Substitutions in a nanobody against an HxlR family transcriptional regulator

The target is an HxlR family transcriptional regulator from Micromonospora, or possibly one domain of it. Proteins of this family are DNA-binding regulators with a winged helix-turn-helix fold. The site considered here poses a mixed chemical problem. Much of it is helix surface lined with small greasy side chains, which reward close, nonpolar contact. Around that patch sit several acidic residues and a lysine, which reward a partner of the right charge or a hydrogen bond. A binder must cover the greasy part without stranding polar groups. Every structure below was modelled, and every effect on binding was computed from the modelled interface; nothing was measured at the bench.

The target sequence is: MSPALRLPVTLADRAACTATDILRRVGEKWSVLILAVLDERPYGFNELDRTIHGLSRRILTRTLRTLESDGLISREQTPERVEYALTDLGRSLLPLVIAVGEWAVEHASDIEQARARMRRPAGSPR

The binder is a nanobody, numbered sequentially along the chain shown, and it started as: QVQLQESGGGLVQAGGSLRLSCAASGSISRYYSMGWYRQAPGKEREQVAGITSRGRTKYADSVKGRFTISRDNDTVYLQMNSLKPEDTAVYYCAAALSVWGIIIEGLDYWGQGTQVTVSS

A model of the two together, with the target as the first chain:
Amino acid sequence: MSPALRLPVTLADRAACTATDILRRVGEKWSVLILAVLDERPYGFNELDRTIHGLSRRILTRTLRTLESDGLISREQTPERVEYALTDLGRSLLPLVIAVGEWAVEHASDIEQARARMRRPAGSPR
Amino acid sequence: QVQLQESGGGLVQAGGSLRLSCAASGSISRYYSMGWYRQAPGKEREQVAGITSRGRTKYADSVKGRFTISRDNDTVYLQMNSLKPEDTAVYYCAAALSVWGIIIEGLDYWGQGTQVTVSS
């Protein structure tokens, strides 16, 4: 009789945890907007603050710190100012994140229809 | 700094065709949506056609079947067939960064316009 074998955490399990963390972070609206803006050129902090309307400076600071710590953007000192830019890693990730979101936008009505089928209609027994 | 430059406008007889082109003077993000707008004298500017970074198109009802928008990297085209006098307007090229349906309002670009005149 073959017992069920339960394996310990493997390298693949740790890589999956990292993947989940990255997907969670870059799935946030402000993260993808910042990455998309930086795809064009480097930006300073005050420049990003002025460019992305509705993004508070507190959230901008936190988001830039997170993106930098994940290696998706870099912080560079120039003679004029501190600038943020996409890294090669960030540039490789950005099209994938945008594609997933565009899929979601394209299928938003199908998704809402599925959600509506799970909700109880008005007047249904409880 | 990016500038958009339209070309291809002019005078044409009704039933004729024109092809508008719009090129960026610098590099723009591959995630910009691009489009064509027009403004006739005394009227508000209206969107004629748009194309997303992934190639999805849309058209004003007044031009469907006659106009075709297409894109090659940072250059966008508008093929205008079966032109009518009502199509007479200044045509503007525009580009806007649109991500997940969100337009970043500080990053839209507009051309100076090109005149299209359709004589009867």

In the starting model, the long third loop (CDR3) covered the greasy patch. The binder's L97 lay against the target's A36 and V37, V99 against V32 and L33, and W100 against G27, V32, V97 and G101. I102 touched K29 and L33, while I104 and L107 reached T51. The first loop (CDR1) faced the acidic side: R30 paired with D39, Y32 hydrogen-bonded to E40, and Y31 touched D39, L94, P95 and I98. In CDR2, R54 formed a salt bridge with E102. This was the first template, the design against which changes were judged.

The first design made three substitutions in CDR3: V99→I, W100→H and G106→N. One would expect this variant to bind the target more weakly than the template, so none was kept. In the template, W100 also hydrogen-bonded through its side chain to the backbone of the target's V97, and G106 only grazed T51 and H53. The variant could not be placed reliably, so its new contacts are unknown. One possible reason is that histidine is smaller and more polar than tryptophan, and so less suited to a greasy surface.

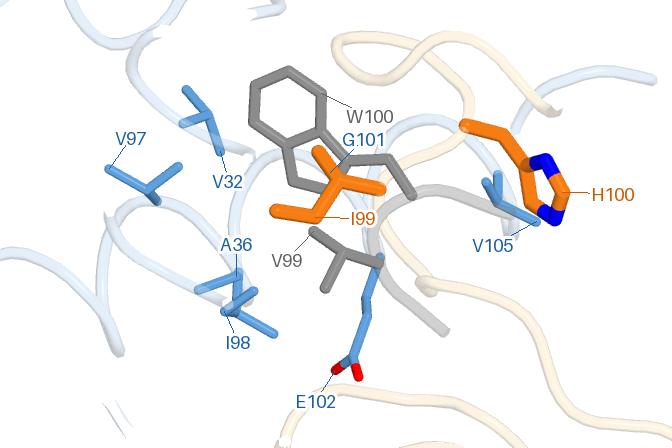
W100→H and V99→I in close-up, with the old side chains gray, the new ones orange and target residues including V32, V97, I98 and G101 blue. Throughout, dashed lines are the polar contacts of just the one model drawn; the text counts only contacts that most of the models share.

The next design combined Y32→H in CDR1 with L97→V at the start of CDR3. Annotation for the pair: predicted to be affinity-reducing, and the template stood. Y32 had supplied a hydrogen bond to the target's E40, and L97 had covered A36 and V37. Again the model gave no dependable placement for the new side chains. Valine is smaller than leucine and may have covered less of the patch, but the two changes cannot be separated.

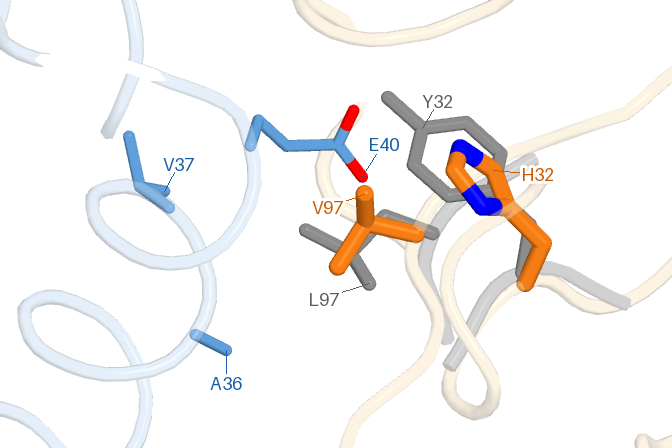
L97→V and Y32→H in close-up, with the target's A36, V37 and E40.

Another design carried Y31→P, W100→D and L107→Y. It likely ranks below the template as a binder, by prediction, and was set aside. The template's Y31 and W100 both made broad contacts, and L107 touched the target's V37 and T51. No trustworthy arrangement emerged for the replacements. Aspartate puts a negative charge where an aromatic ring had met V32 and V97, a plausible source of trouble, though any of the three could have contributed.

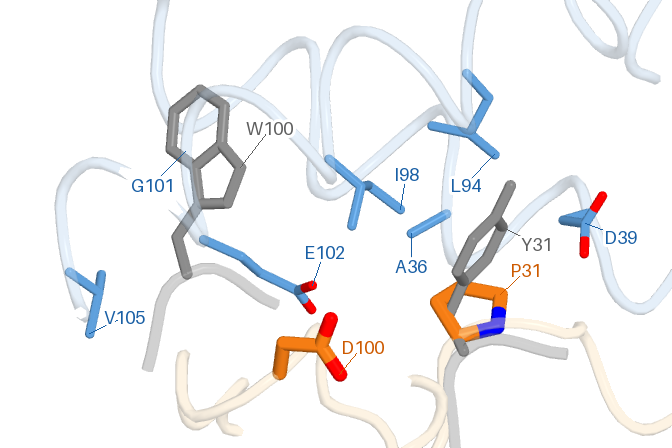
W100→D and Y31→P laid onto the earlier design's pose, with target residues including A36, D39, L94 and I98.

Next came R30→A in CDR1 together with L97→F in CDR3. With both made, binding would probably be greatly improved, according to the prediction, and both substitutions passed into the template. R30 gave up its salt bridge with the target's D39 and its hydrogen bond to the backbone of R91; A30 made no lasting contact. F97 kept A36 and V37 and added E40. Nearby, Y31 gained a hydrogen bond to D39 and contact with A36 but left L94, and S29 switched its hydrogen bond from D39 to E40. R54 kept its salt bridge with E102 but touched it less closely. The larger aromatic ring of phenylalanine may account for the wider contact at 97, but the pair shares the credit.

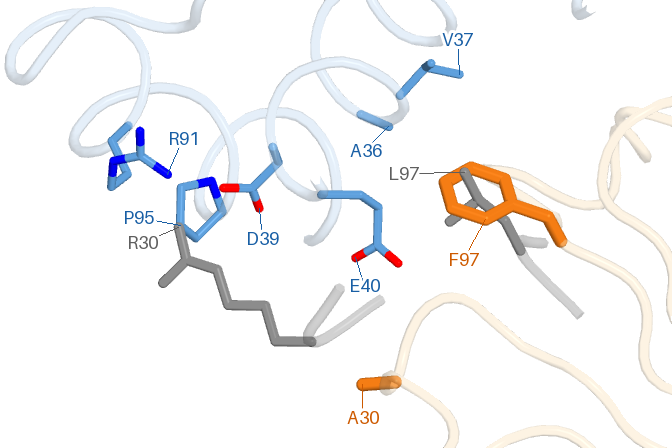
L97→F and R30→A in close-up, with target residues including A36, V37, D39 and E40.

The following design changed three neighbors in CDR3: F97→I, V99→I and W100→T. One would expect it to bind much more weakly than the new template, and all three were dropped. In that template W100 had extended its contacts to the target's I98, including a hydrogen bond to that residue's backbone. The variant's own contacts could not be modelled with any assurance. Two aromatic rings were lost at once, which probably left the greasy patch less well covered; the share due to each change is unknown.

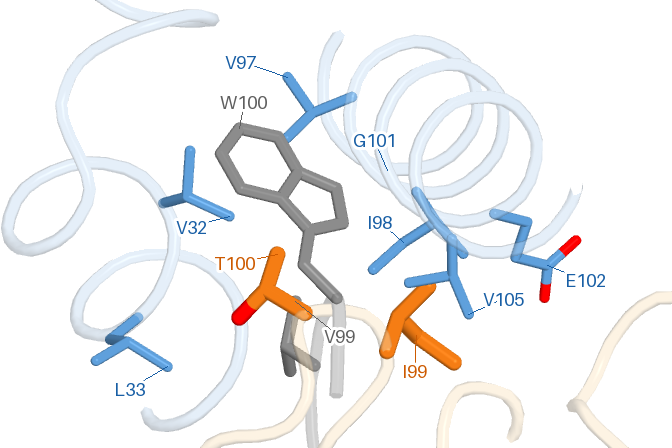
W100→T and V99→I in close-up, with target residues including V32, L33, V97 and I98.

A single substitution followed, I104→G, in the middle of CDR3. Annotation: strongly affinity-reducing, as predicted, so I104 remained. Isoleucine had touched the target's L33 and T51. The glycine version had no reliable pose, but glycine has no side chain beyond a hydrogen, so that greasy contact could not be replaced. Because nothing else changed, the predicted loss belongs to this position.

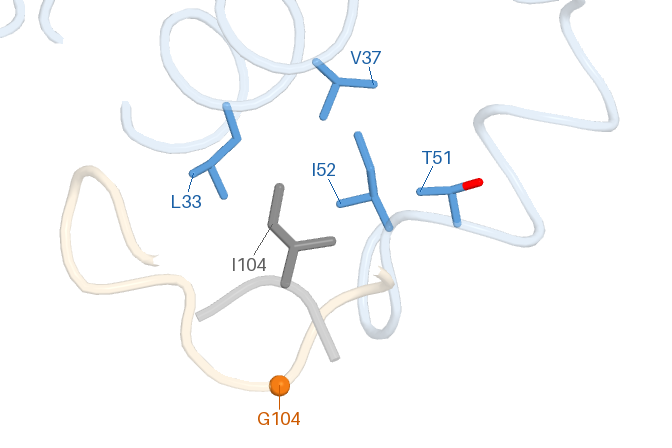
I104→G laid onto the earlier design's pose, with the target's L33, V37, T51 and I52.

Position 100 was then tested alone, with W100→F. This variant likely ranks below the template as a binder in the computed comparison, and the tryptophan stayed. Phenylalanine still lay against the target's V32, V97, I98 and G101, but it lost G27 and both hydrogen bonds to the backbones of V97 and I98. V99 also lost its contact with V32. The likely reason is simple: phenylalanine is aromatic and greasy, but its side chain cannot form the hydrogen bonds that tryptophan's can.

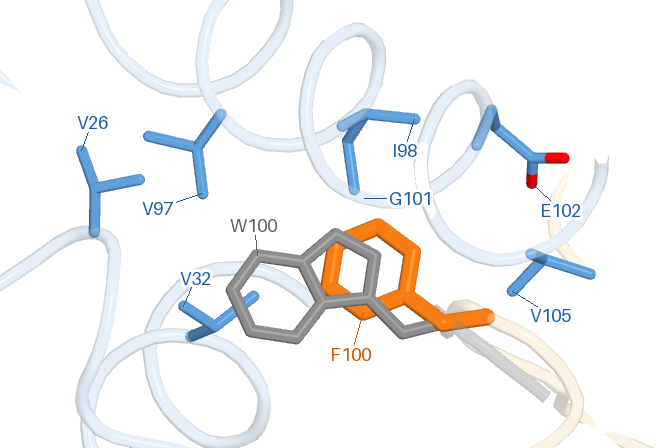
W100→F in close-up, with target residues including V32, V97, I98 and G101.

The next design paired R56→W in CDR2 with I104→K in CDR3. Binding would probably be badly compromised, the prediction suggests, and neither was kept. R56 had no steady contact to lose in the template, whereas I104 touched the target's L33 and T51. The new side chains could not be positioned confidently. A lysine's charge sits poorly beside a leucine, which may explain part of the loss, though the tryptophan could also have mattered.

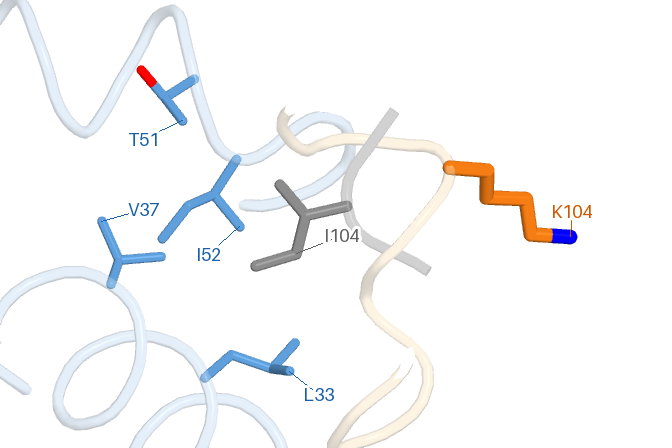
I104→K laid onto the earlier design's pose, with the target's L33, V37, T51 and I52.

Three substitutions came next: R54→G in CDR2, with F97→L and L107→I in CDR3. One would expect this variant to bind far more weakly than the template, and it was rejected. G54 lost the salt bridge with the target's E102, and L97 no longer reached E40. I107 actually gained V37 and Y43 while holding T51. Y31 lost its hydrogen bond to D39. Glycine carries no charge to pair with E102, which may be one cost, but the three effects are tangled together.

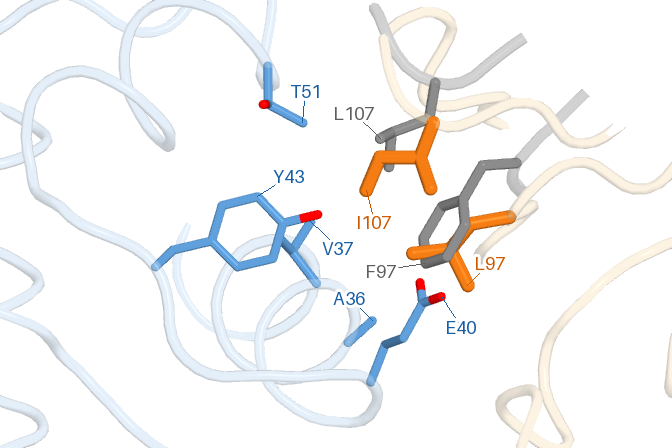
L107→I and F97→L in close-up, with the target's A36, V37, E40, Y43 and T51.

Another triple followed: A30→S in CDR1, with I104→V and E105→H in CDR3. Annotation: affinity-enhancing, by prediction, and all three entered the template. S30, like A30, made no steady contact. V104 kept the target's T51, left L33 and met I52, while residue 105 stayed at the edge of H53 as before. The backbone of G106 gained a hydrogen bond with the backbone of T51. Valine is still greasy, which suits this spot, but the contacts do not show which change mattered most.

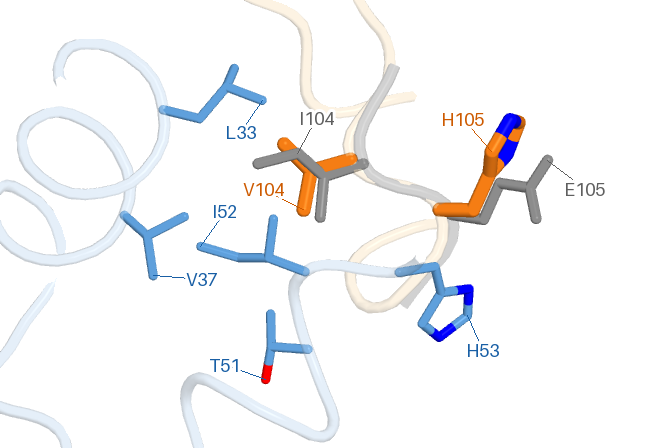
I104→V and E105→H in close-up, with target residues including L33, T51, I52 and H53.

The design after that joined Y31→A in CDR1 to R56→S in CDR2. It likely ranks far below the template as a binder, on the computed evidence, and was not carried forward. Y31 had touched the target's A36, D39 and I98 and hydrogen-bonded to D39; A31 only skimmed A36 and I98. Residue 56 made slight contact with E106 both before and after. Alanine has neither the ring nor the hydroxyl of tyrosine, a likely reason for the loss, although the two changes were made together.

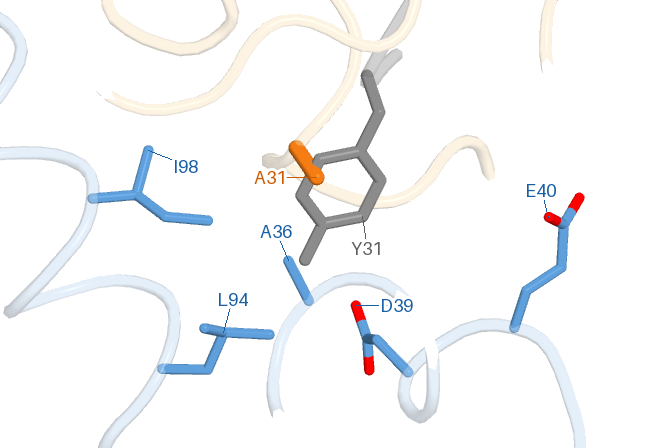
Y31→A in close-up, with target residues including A36, D39, E40 and I98.

Two CDR3 substitutions came next, G101→F and L107→V. Binding would probably be severely compromised, as modelled, and the template was unchanged. F101 found only marginal contact with the target's V105, and V107 lost T51. W100 lost G27 and its hydrogen bond to the backbone of V97, while R56 gained contact with V105. Phenylalanine is far bulkier than glycine and may have disturbed neighboring W100, but L107→V cannot be excluded as a cause.

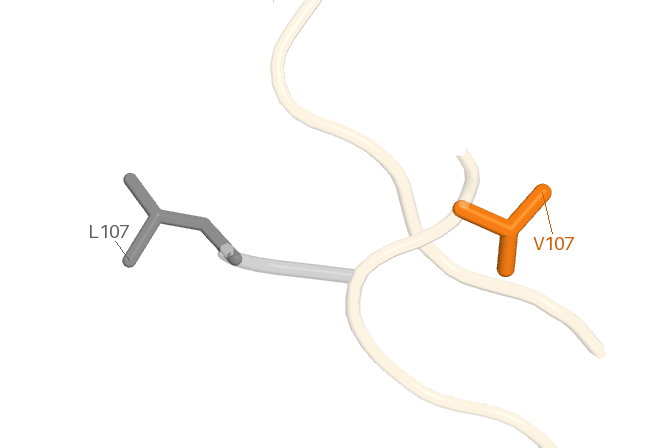
L107→V, with the old binder laid onto the new pose; no target residue is close enough to be drawn.

The next design used I102→E and G106→A, both in CDR3. One would expect it to bind the target more weakly than the template, so both were discarded. E102 of the binder kept contact with the target's K29 and L33 and added a salt bridge with K29. A106 touched T51 but lost the backbone hydrogen bond that G106 had made there. The new ion pair evidently did not rescue the prediction, perhaps because a charge is poorly suited to the neighboring leucine.

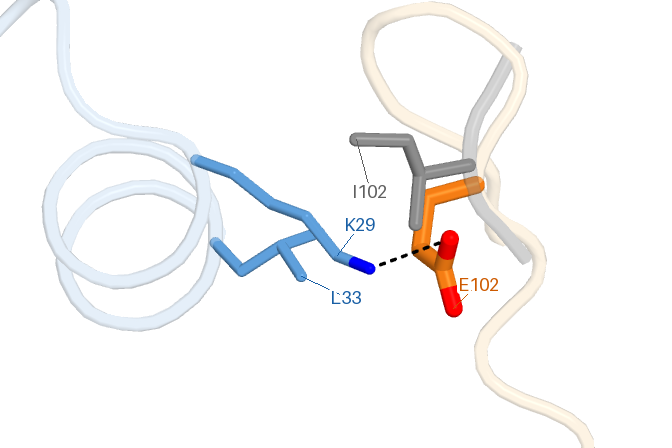
I102→E in close-up, with the target's K29 and L33.

Y31 changed again in the following design, which combined Y31→S with R54→K. Annotation: strongly affinity-reducing, in prediction, and both were dropped. K54 preserved the salt bridge with the target's E102, as its positive charge would allow. S31, however, lost A36, D39 and I98 and merely brushed E40. Serine is small and has no aromatic ring, which probably explains much of the loss, though the pair was not split.

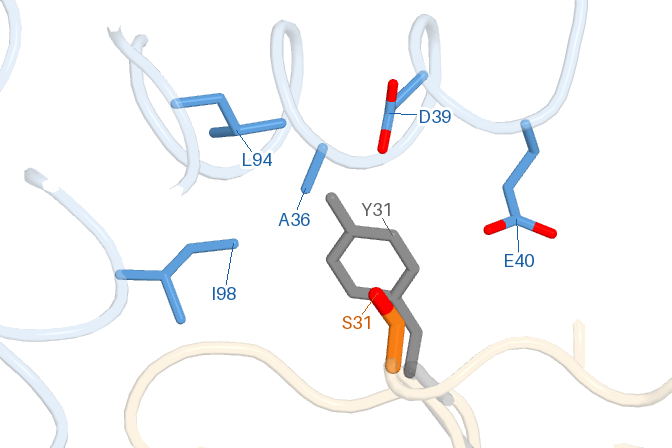
Y31→S in close-up, with target residues including A36, D39, E40 and I98.

The next design made one substitution, D108→S, near the end of CDR3. It likely ranks above the template as a binder, the prediction says, and S108 was kept. Neither residue touched the target. Elsewhere Y31 gained contact with the target's E40, V104 with V37, and H105 with H53. Removing a negative charge near an acidic target surface may have helped, but the direct contacts at 108 do not explain the gain.

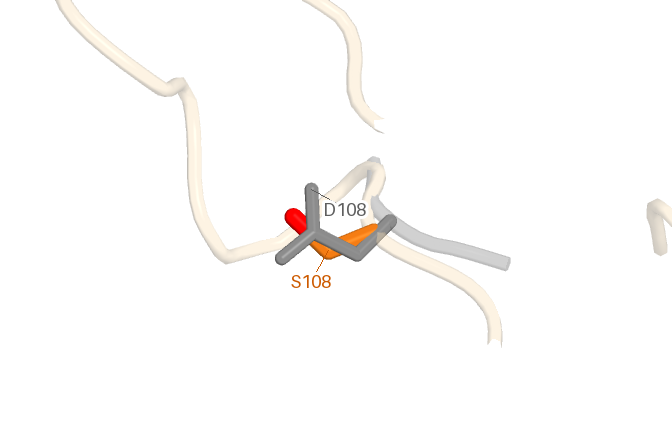
D108→S in close-up; no target residue is close enough to be drawn.

That D108→S design was the overall best, predicted to bind far better than the starting nanobody. It carries R30→S, L97→F, I104→V, E105→H and D108→S, and its sequence is: QVQLQESGGGLVQAGGSLRLSCAASGSISSYYSMGWYRQAPGKEREQVAGITSRGRTKYADSVKGRFTISRDNDTVYLQMNSLKPEDTAVYYCAAAFSVWGIIVHGLSYWGQGTQVTVSS

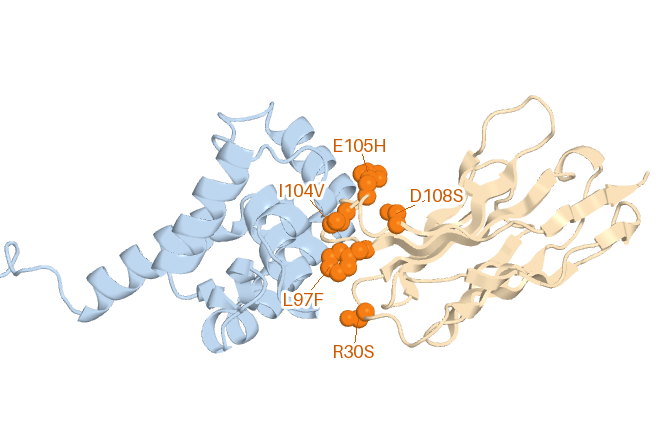
The whole final complex, with the target pale blue, the binder pale orange and the side chains that differ from the start shown as orange spheres.

What does this target want from a binder? The predictions favor an aromatic, greasy core in CDR3. Position 100 is the clearest case: tryptophan covers V32, V97 and I98 and also hydrogen-bonds to the target's backbone. Phenylalanine alone was predicted to be worse, and histidine, aspartate and threonine appeared only in losing combinations. At 97, phenylalanine looks best against A36, V37 and E40, since valine, isoleucine and leucine all fared worse in company, but it was never tested alone.

Position 104 needs a greasy side chain near T51. Glycine alone was predicted to be very costly, lysine failed alongside another change, and valine belonged to a successful triple. Keeping V99, I102, G106 and L107 is the cautious choice, because every design that altered them lost, though always with other changes present.

On the acidic side, the predictions favor tyrosine at 31, where ring and hydroxyl serve A36, D39 and I98; proline, alanine and serine all accompanied losses. The salt bridge from R30 to D39 seems dispensable, at least when F97 is present. A positive charge at 54 can pair with E102, but the final model does not rely on that contact, and R56 instead meets V105 and E106. Serine at 108 is favored over aspartate without touching the target, a reminder that a useful position need not be a contact. What to avoid, on this evidence, is shrinking the aromatic residues, placing charge against the greasy patch, or trusting one new salt bridge to repay what it displaces.